# Reading a minibinder interface on a Leptospira PIN domain protein

The target was a PIN domain-containing protein from Leptospira.

Target sequence: MKVYLSASFLVPLLQSDKKETIKNLLLTSIDSNTRFFTSVYSIHLVFTILGVVSAEKKKMILRNLEDLTDQIFPISMNEIRSELLLSEGLGLEQVSALNEGMDVFYHYGKDEFLNHPLLKIRNFLRETN

Starting minibinder sequence: SGEERERMRERVRKNKRLLKKLEKFHAFFAAFSTPAEMHSDGMVFVRRRIRNTQEAIAELEGILGI

Predicted complex (target, then binder):
Amino acid sequence: MKVYLSASFLVPLLQSDKKETIKNLLLTSIDSNTRFFTSVYSIHLVFTILGVVSAEKKKMILRNLEDLTDQIFPISMNEIRSELLLSEGLGLEQVSALNEGMDVFYHYGKDEFLNHPLLKIRNFLRETN
Amino acid sequence: SGEERERMRERVRKNKRLLKKLEKFHAFFAAFSTPAEMHSDGMVFVRRRIRNTQEAIAELEGILGI
């Protein structure tokens, strides 16, 4: 199973108030066949959302994400063109996940995502109740 | 039987992949944890899974004679 880690999922893992809830749910679902991926766009979003963070902390986050994931995808014009051609509601992260053949997209938040037959959305916020 | 031993060798490989993944998640969470958070339910759980996976590997390798 190929899993895309979105910025909305990764940011709460880095914040102490929410990370224990998400950590517990994630750790109960890990198996030997699960592979994790993200993209350079998701990493950019993480650093944008976190805001002012020391260079040392940014390096630590990058090192741990590189160790955790099998690959960090680049973003090309293909992803941008696909985002423009698809129905409204699919963002660039979801387009990247679809283009790279991911099975599941990890999310944490109140935002509603459009269903896509080839990409399951797992919203960890809905599982925290 | 040869089929049973190959099935056990596949279980060893599967458990070693799982162990490596659990250790990477433990390291990821530990890097952003306070000393108190290292004793949280989630951290206790992942360390228990690591220990159980290590024990499963040792048992299977013992049966296989490796």

All structures and binding changes described here were computed predictions, not measurements.

## The polar rim

Let's begin with D41S, in helix 3 of the binder, which left predicted binding about the same. D41 had only grazed target N24, whereas serine hydrogen-bonded to target E20 through both its backbone and its side chain. New hydrogen bonds need not pay off, since polar groups give up bonds to water to form them. The starting sequence remained the working design.

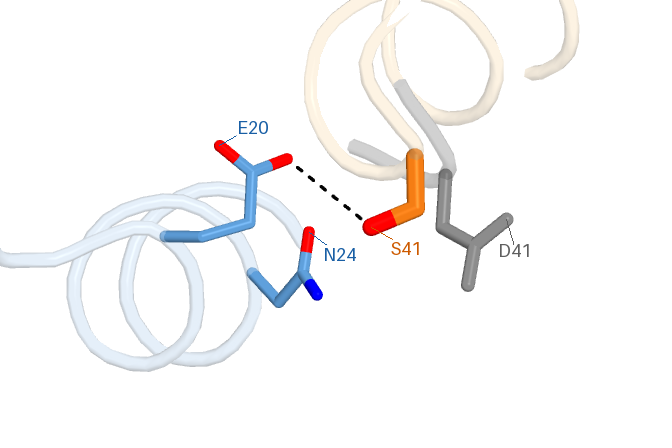
D41S beside target E20 and N24, with the old side chain in gray, the new one in orange and target residues in blue. Throughout, dashed lines are the polar contacts of just the one model drawn; some don't hold up in repeat predictions, and the text doesn't count them.

Against the working design, R17A in helix 1 was predicted to bind about equally well. The arginine had brushed target S32 and N33, and the alanine rested against S32, while binder L18 lost its contact with that serine. The long, charged side chain apparently contributed little here. The mutation was not kept.

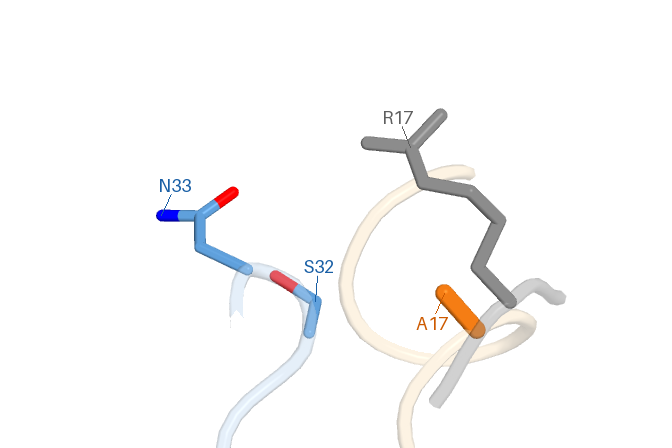
R17A with target S32 and N33.

## Helices 1 and 3 around target L27

For the F29D variant, the prediction was a loss of binding relative to the working design. F29, in helix 1, had lain against target L13, K23 and L27. With aspartate there, the binder could not be placed with confidence, so its new contacts were unknown. A short, charged side chain was probably a poor substitute for a ring covering leucines and the hydrocarbon stem of a lysine. F29 stayed.

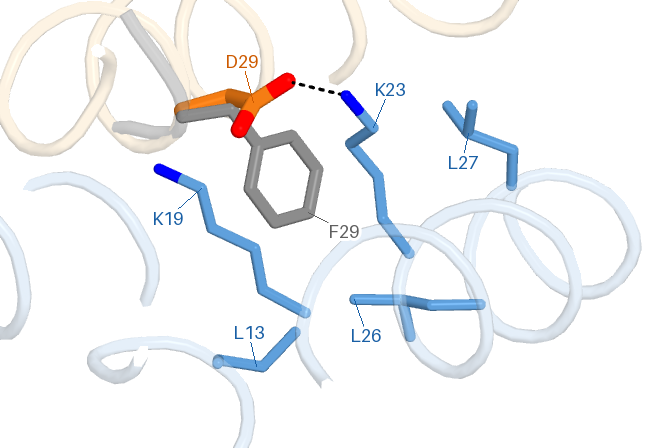
F29D with target L13, K19, K23, L26 and L27.

The F25R variant was set against the working design, and its predicted binding was inferior. F25, a turn earlier in helix 1, had covered a hydrophobic patch formed by target L26, L27, I30, F36 and L68. No reliable arrangement of the complex emerged with arginine, plausibly because this patch offers little to compensate for burying a charge. The variant was dropped.

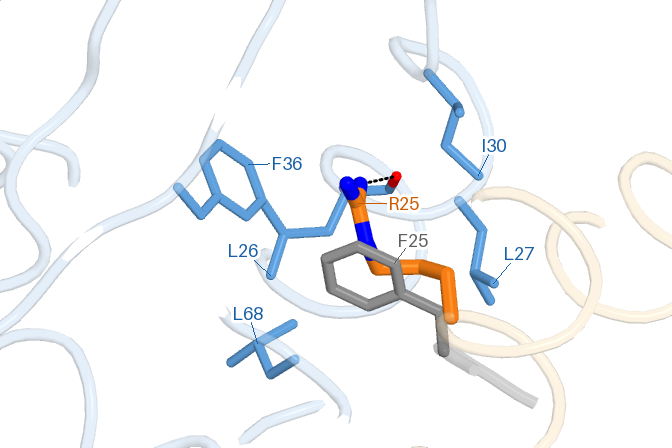
F25R with target L26, L27, I30, F36 and L68.

The computed effect of R49Q, in helix 3, was neutral for binding. R49 had hydrogen-bonded to the backbone of target L27 and I30, while glutamine found no lasting partner. Elsewhere, binder K24 gained contact with target L68, and binder F28 with target L65. Either the arginine's bonds were worth little or the new packing offset their loss. The working design kept R49.

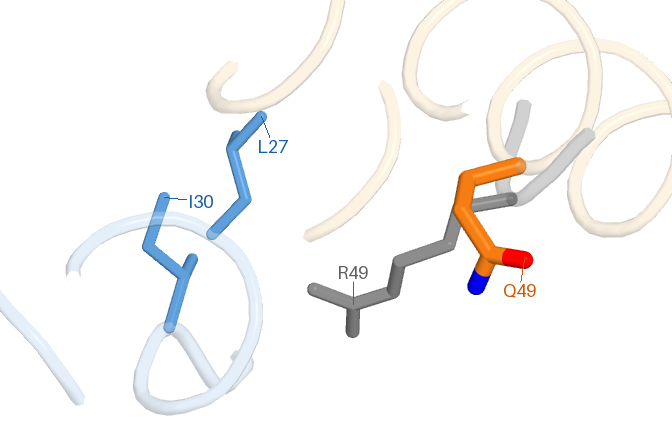
R49Q with target L27 and I30.

Following F25I, the binder was predicted to bind far more strongly. Isoleucine retained the contacts with target I30 and F36 but gave up those with L26, L27 and L68. Meanwhile, binder F28 gained packing against target L65 and L68, and binder K21 against target T34, although a few other contacts disappeared. Unlike arginine, isoleucine kept this site nonpolar, and its smaller size may have let helix 1 settle more comfortably than phenylalanine allowed. This variant became the working design.

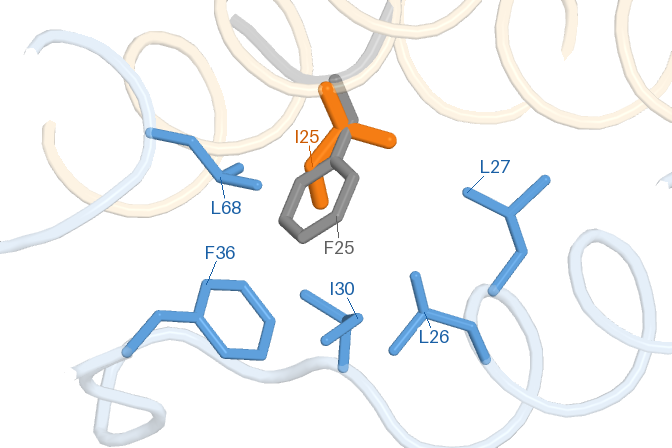
F25I with target L26, L27, I30, F36 and L68.

Consider next G42S, in helix 3, which helped predicted binding. In the working design, the glycine backbone had hydrogen-bonded to target E20. Serine preserved that bond, added another from its side chain and leaned against target K23, while binder S40 lost its packing on target E20. A small hydroxyl group is a natural partner for a carboxylate, and the added packing may also have helped. G42S was carried forward with F25I.

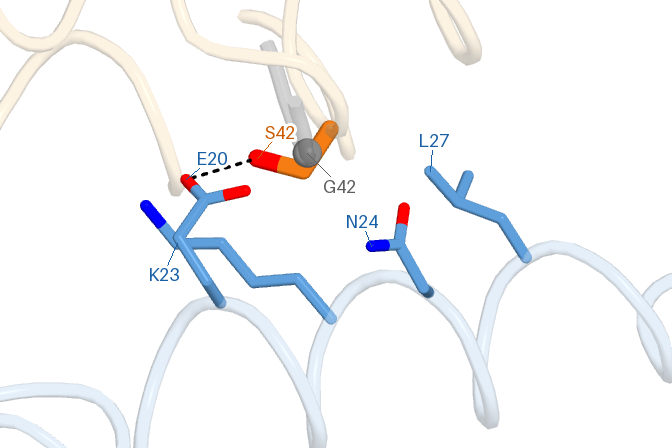
G42S with target E20, K23, N24 and L27.

Against this working design, I25R/V46T was predicted to make a far poorer binder. I25 had touched target I30 and F36, and V46 in helix 3 had touched target L27. The modelled complex was too uncertain to assign new contacts. The earlier F25R result made arginine a likely contributor, but the polar threonine was never tested alone and could have shared the blame. Neither mutation was kept.

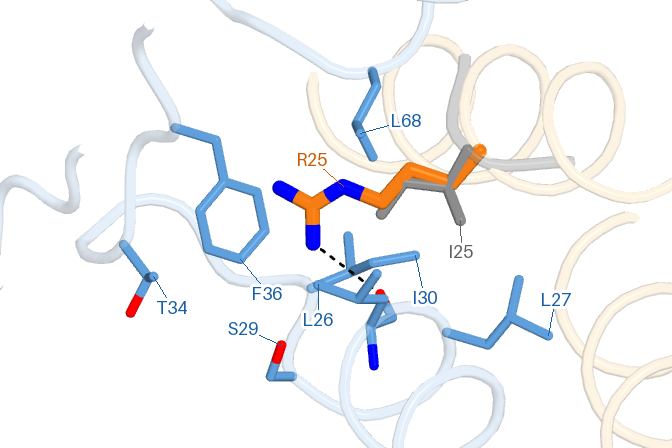
I25R with target L26, L27, S29, I30, T34, F36 and L68.

When the F29E variant was examined, the result was a large loss of predicted binding. F29 had packed against target K23, L26 and L27, whereas glutamate reached only K23. Binder I25 also lost target F36, and new hydrogen bonds from binder K21 and K24 did not compensate. Together with F29D, this suggested that covering the leucines mattered more than offering an acid to the nearby lysine. F29 was retained.

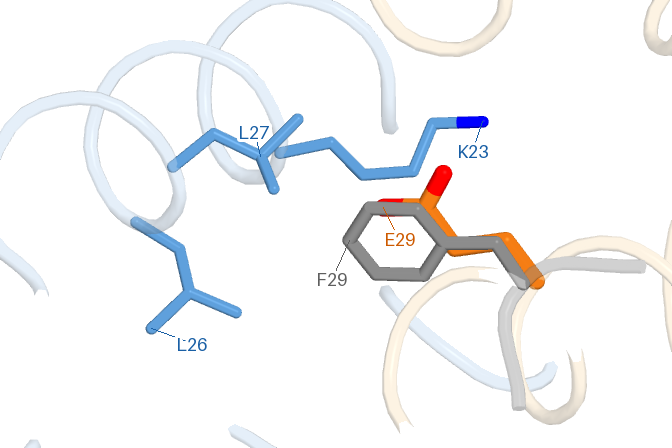
F29E with target K23, L26 and L27.

Set against the working design, S42E/V46E was far inferior in modelled binding. At binder position 42, the hydrogen bonds to target E20 gave way to a close approach between negative charges. E46 still touched target L27, but put a charge where valine had offered a nonpolar surface, and binder F29 lost that leucine. Both mutations looked unfavorable, though their shares could not be separated. The pair was discarded.

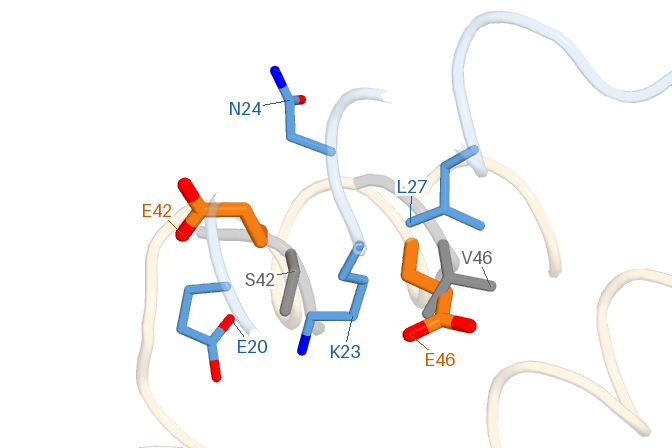
S42E/V46E with target E20, K23, N24 and L27.

## Helix 1 opposite target M60 and N64

The effect of A31G was predicted to be neutral. Alanine and glycine alike made only glancing contact with target M60 and N64, so the methyl group seemed to add little to the interface. Binder K21 gained a hydrogen bond to the backbone of target S32 without evident benefit. A31 stayed in the working design.

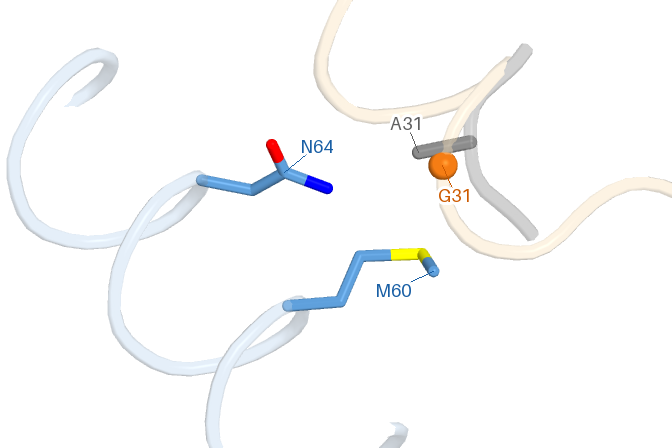
A31G with target M60 and N64.

Following A31V, the binder was expected to bind about as strongly as before. Valine packed against target N64, which alanine had only skimmed, and its backbone hydrogen-bonded to target K57. However, the neighboring binder F32 lost contact with target M60 and N64, and binder I25 with target F36. The extra bulk seemed to trade some contacts for others, and it was not adopted.

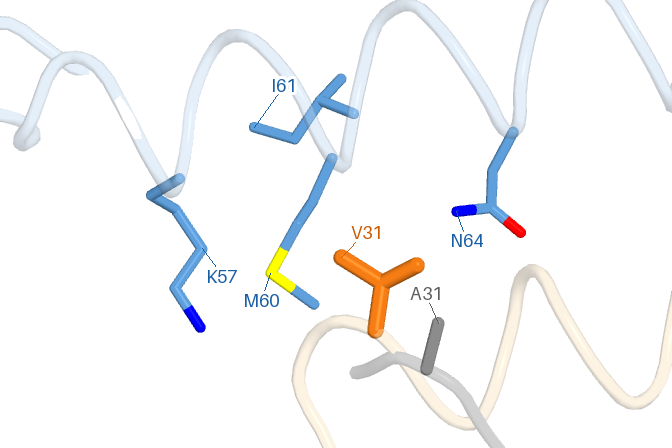
A31V with target K57, M60, I61 and N64.

## The target strand at T34 and F36

Now take K21L/F45V, which improved predicted binding. In helix 1, leucine preserved the lysine's packing against target I30, T34 and F36, but lost its hydrogen bond to the T34 backbone. In helix 3, F45 had spanned target N24, L27 and T28, while valine touched only L27. Binder K24 also gained target L68, and the backbone of binder D41 bonded to target E20.

Leucine may have suited a largely nonpolar site better than lysine, and valine may have fitted more easily than a ring. Neither was tested alone, so the credit belonged to the pair, and both entered the working design.

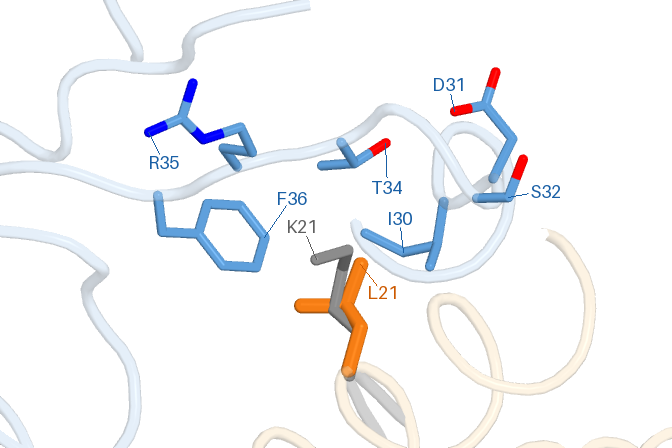
K21L with target I30, D31, S32, T34, R35 and F36.

## Along the target helix from K19 to L27

Against the updated working design, D41S/R49M was predicted to leave binding essentially unchanged. Serine removed a negative charge near target E20 and formed side-chain hydrogen bonds to E20 and N24. Methionine replaced the arginine's bonds to the target backbone with packing on L27. The tie agreed with the earlier neutral results at both positions, although opposing effects could have cancelled. Neither mutation was carried forward.

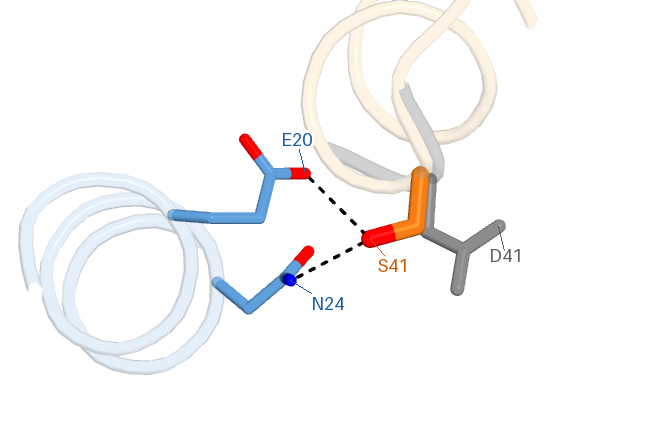
D41S with target E20 and N24.

For E37I, in helix 2, the computed result was a loss of binding. E37 had formed a salt bridge with target K19, whereas isoleucine lay against target S16 and D17. Hydrogen bonds also vanished elsewhere, including the one from the backbone of binder F32 to target K19. Nonpolar contact with these polar residues was apparently a poor exchange for a charge pair, and E37 stayed.

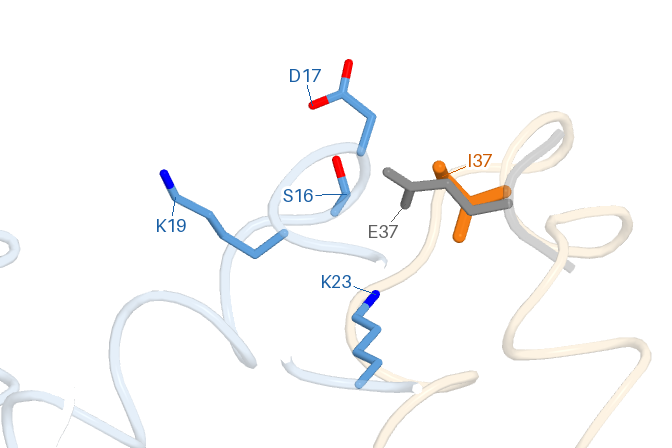
E37I with target S16, D17, K19 and K23.

The F32Q variant was compared with the working design, and its predicted binding was weaker. F32, in helix 1, had nestled against target L14, M60, I61 and N64. Glutamine kept only the L14 contact and the backbone hydrogen bond to target K19. Since that bond survived, the lost packing of the ring was the likelier explanation. The mutation was rejected.

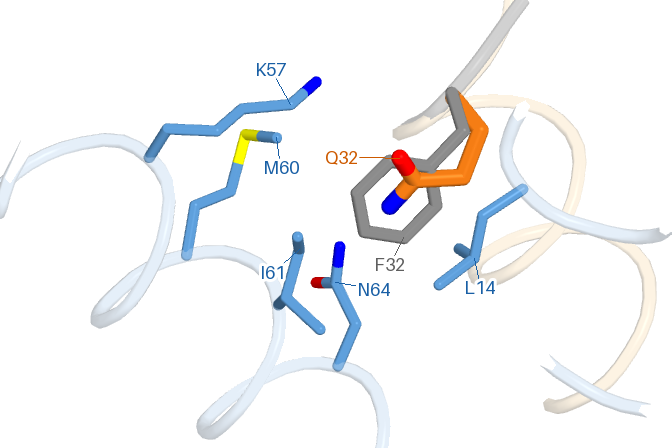
F32Q with target L14, K57, M60, I61 and N64.

The predicted effect of V46Y was unfavorable for binding. Valine had simply touched target L27, while tyrosine packed against K23 and L27 and hydrogen-bonded to their backbones. Yet binder F29 lost target L27 while gaining L13, and binder R49 lost its bond to target I30. The large ring may have made its contacts at its neighbors' expense. V46 was retained.

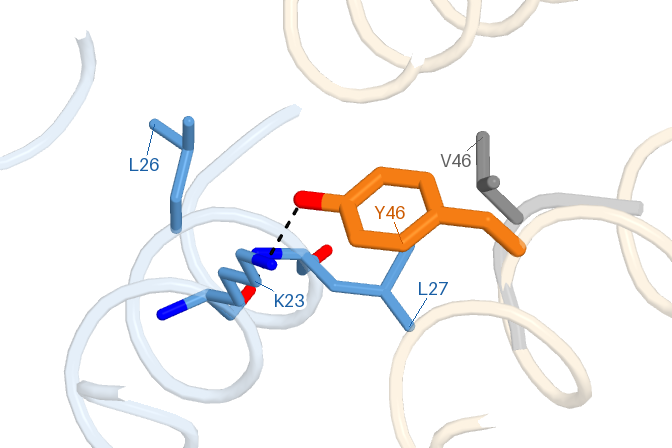
V46Y with target K23, L26 and L27.

## The interface as a whole

The best design of the series carried K21L/F25I/G42S/F45V. It was predicted to bind far better than the start, and its interface was modelled with confidence.

Final sequence: SGEERERMRERVRKNKRLLKLLEKIHAFFAAFSTPAEMHSDSMVVVRRRIRNTQEAIAELEGILGI

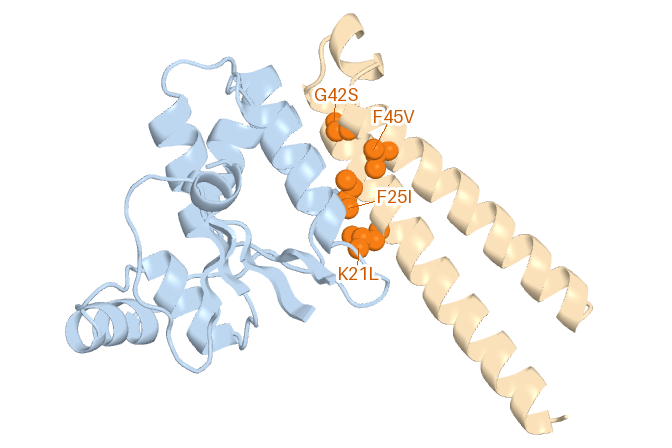
The final complex, with the target in pale blue, the binder in pale orange and the side chains of K21L/F25I/G42S/F45V as orange spheres.

For this target, the predictions favored a nonpolar face on binder helix 1, with side chains sized to their sites. Isoleucine at position 25 suited target I30 and F36 much better than phenylalanine did. Phenylalanine was preferred to the polar alternatives at position 29, over target K23, L26 and L27, and at position 32, against target L14, M60 and I61. Binder F28 also packed broadly, though it was never varied. Binder L21 and V45 were favored as a pair, and the compact V46 suited target L27.

Among the binder's polar positions, the predictions favored an acid at 37 for target K19 and a small hydrogen-bond donor at 42 for target E20. Positions 17, 31, 41 and 49 tolerated the substitutions tried. The changes to avoid were arginine at 25, acids at 29, glutamine at 32, loss of the salt bridge at 37 and a bulky ring at 46, along with acids placed together at 42 and 46.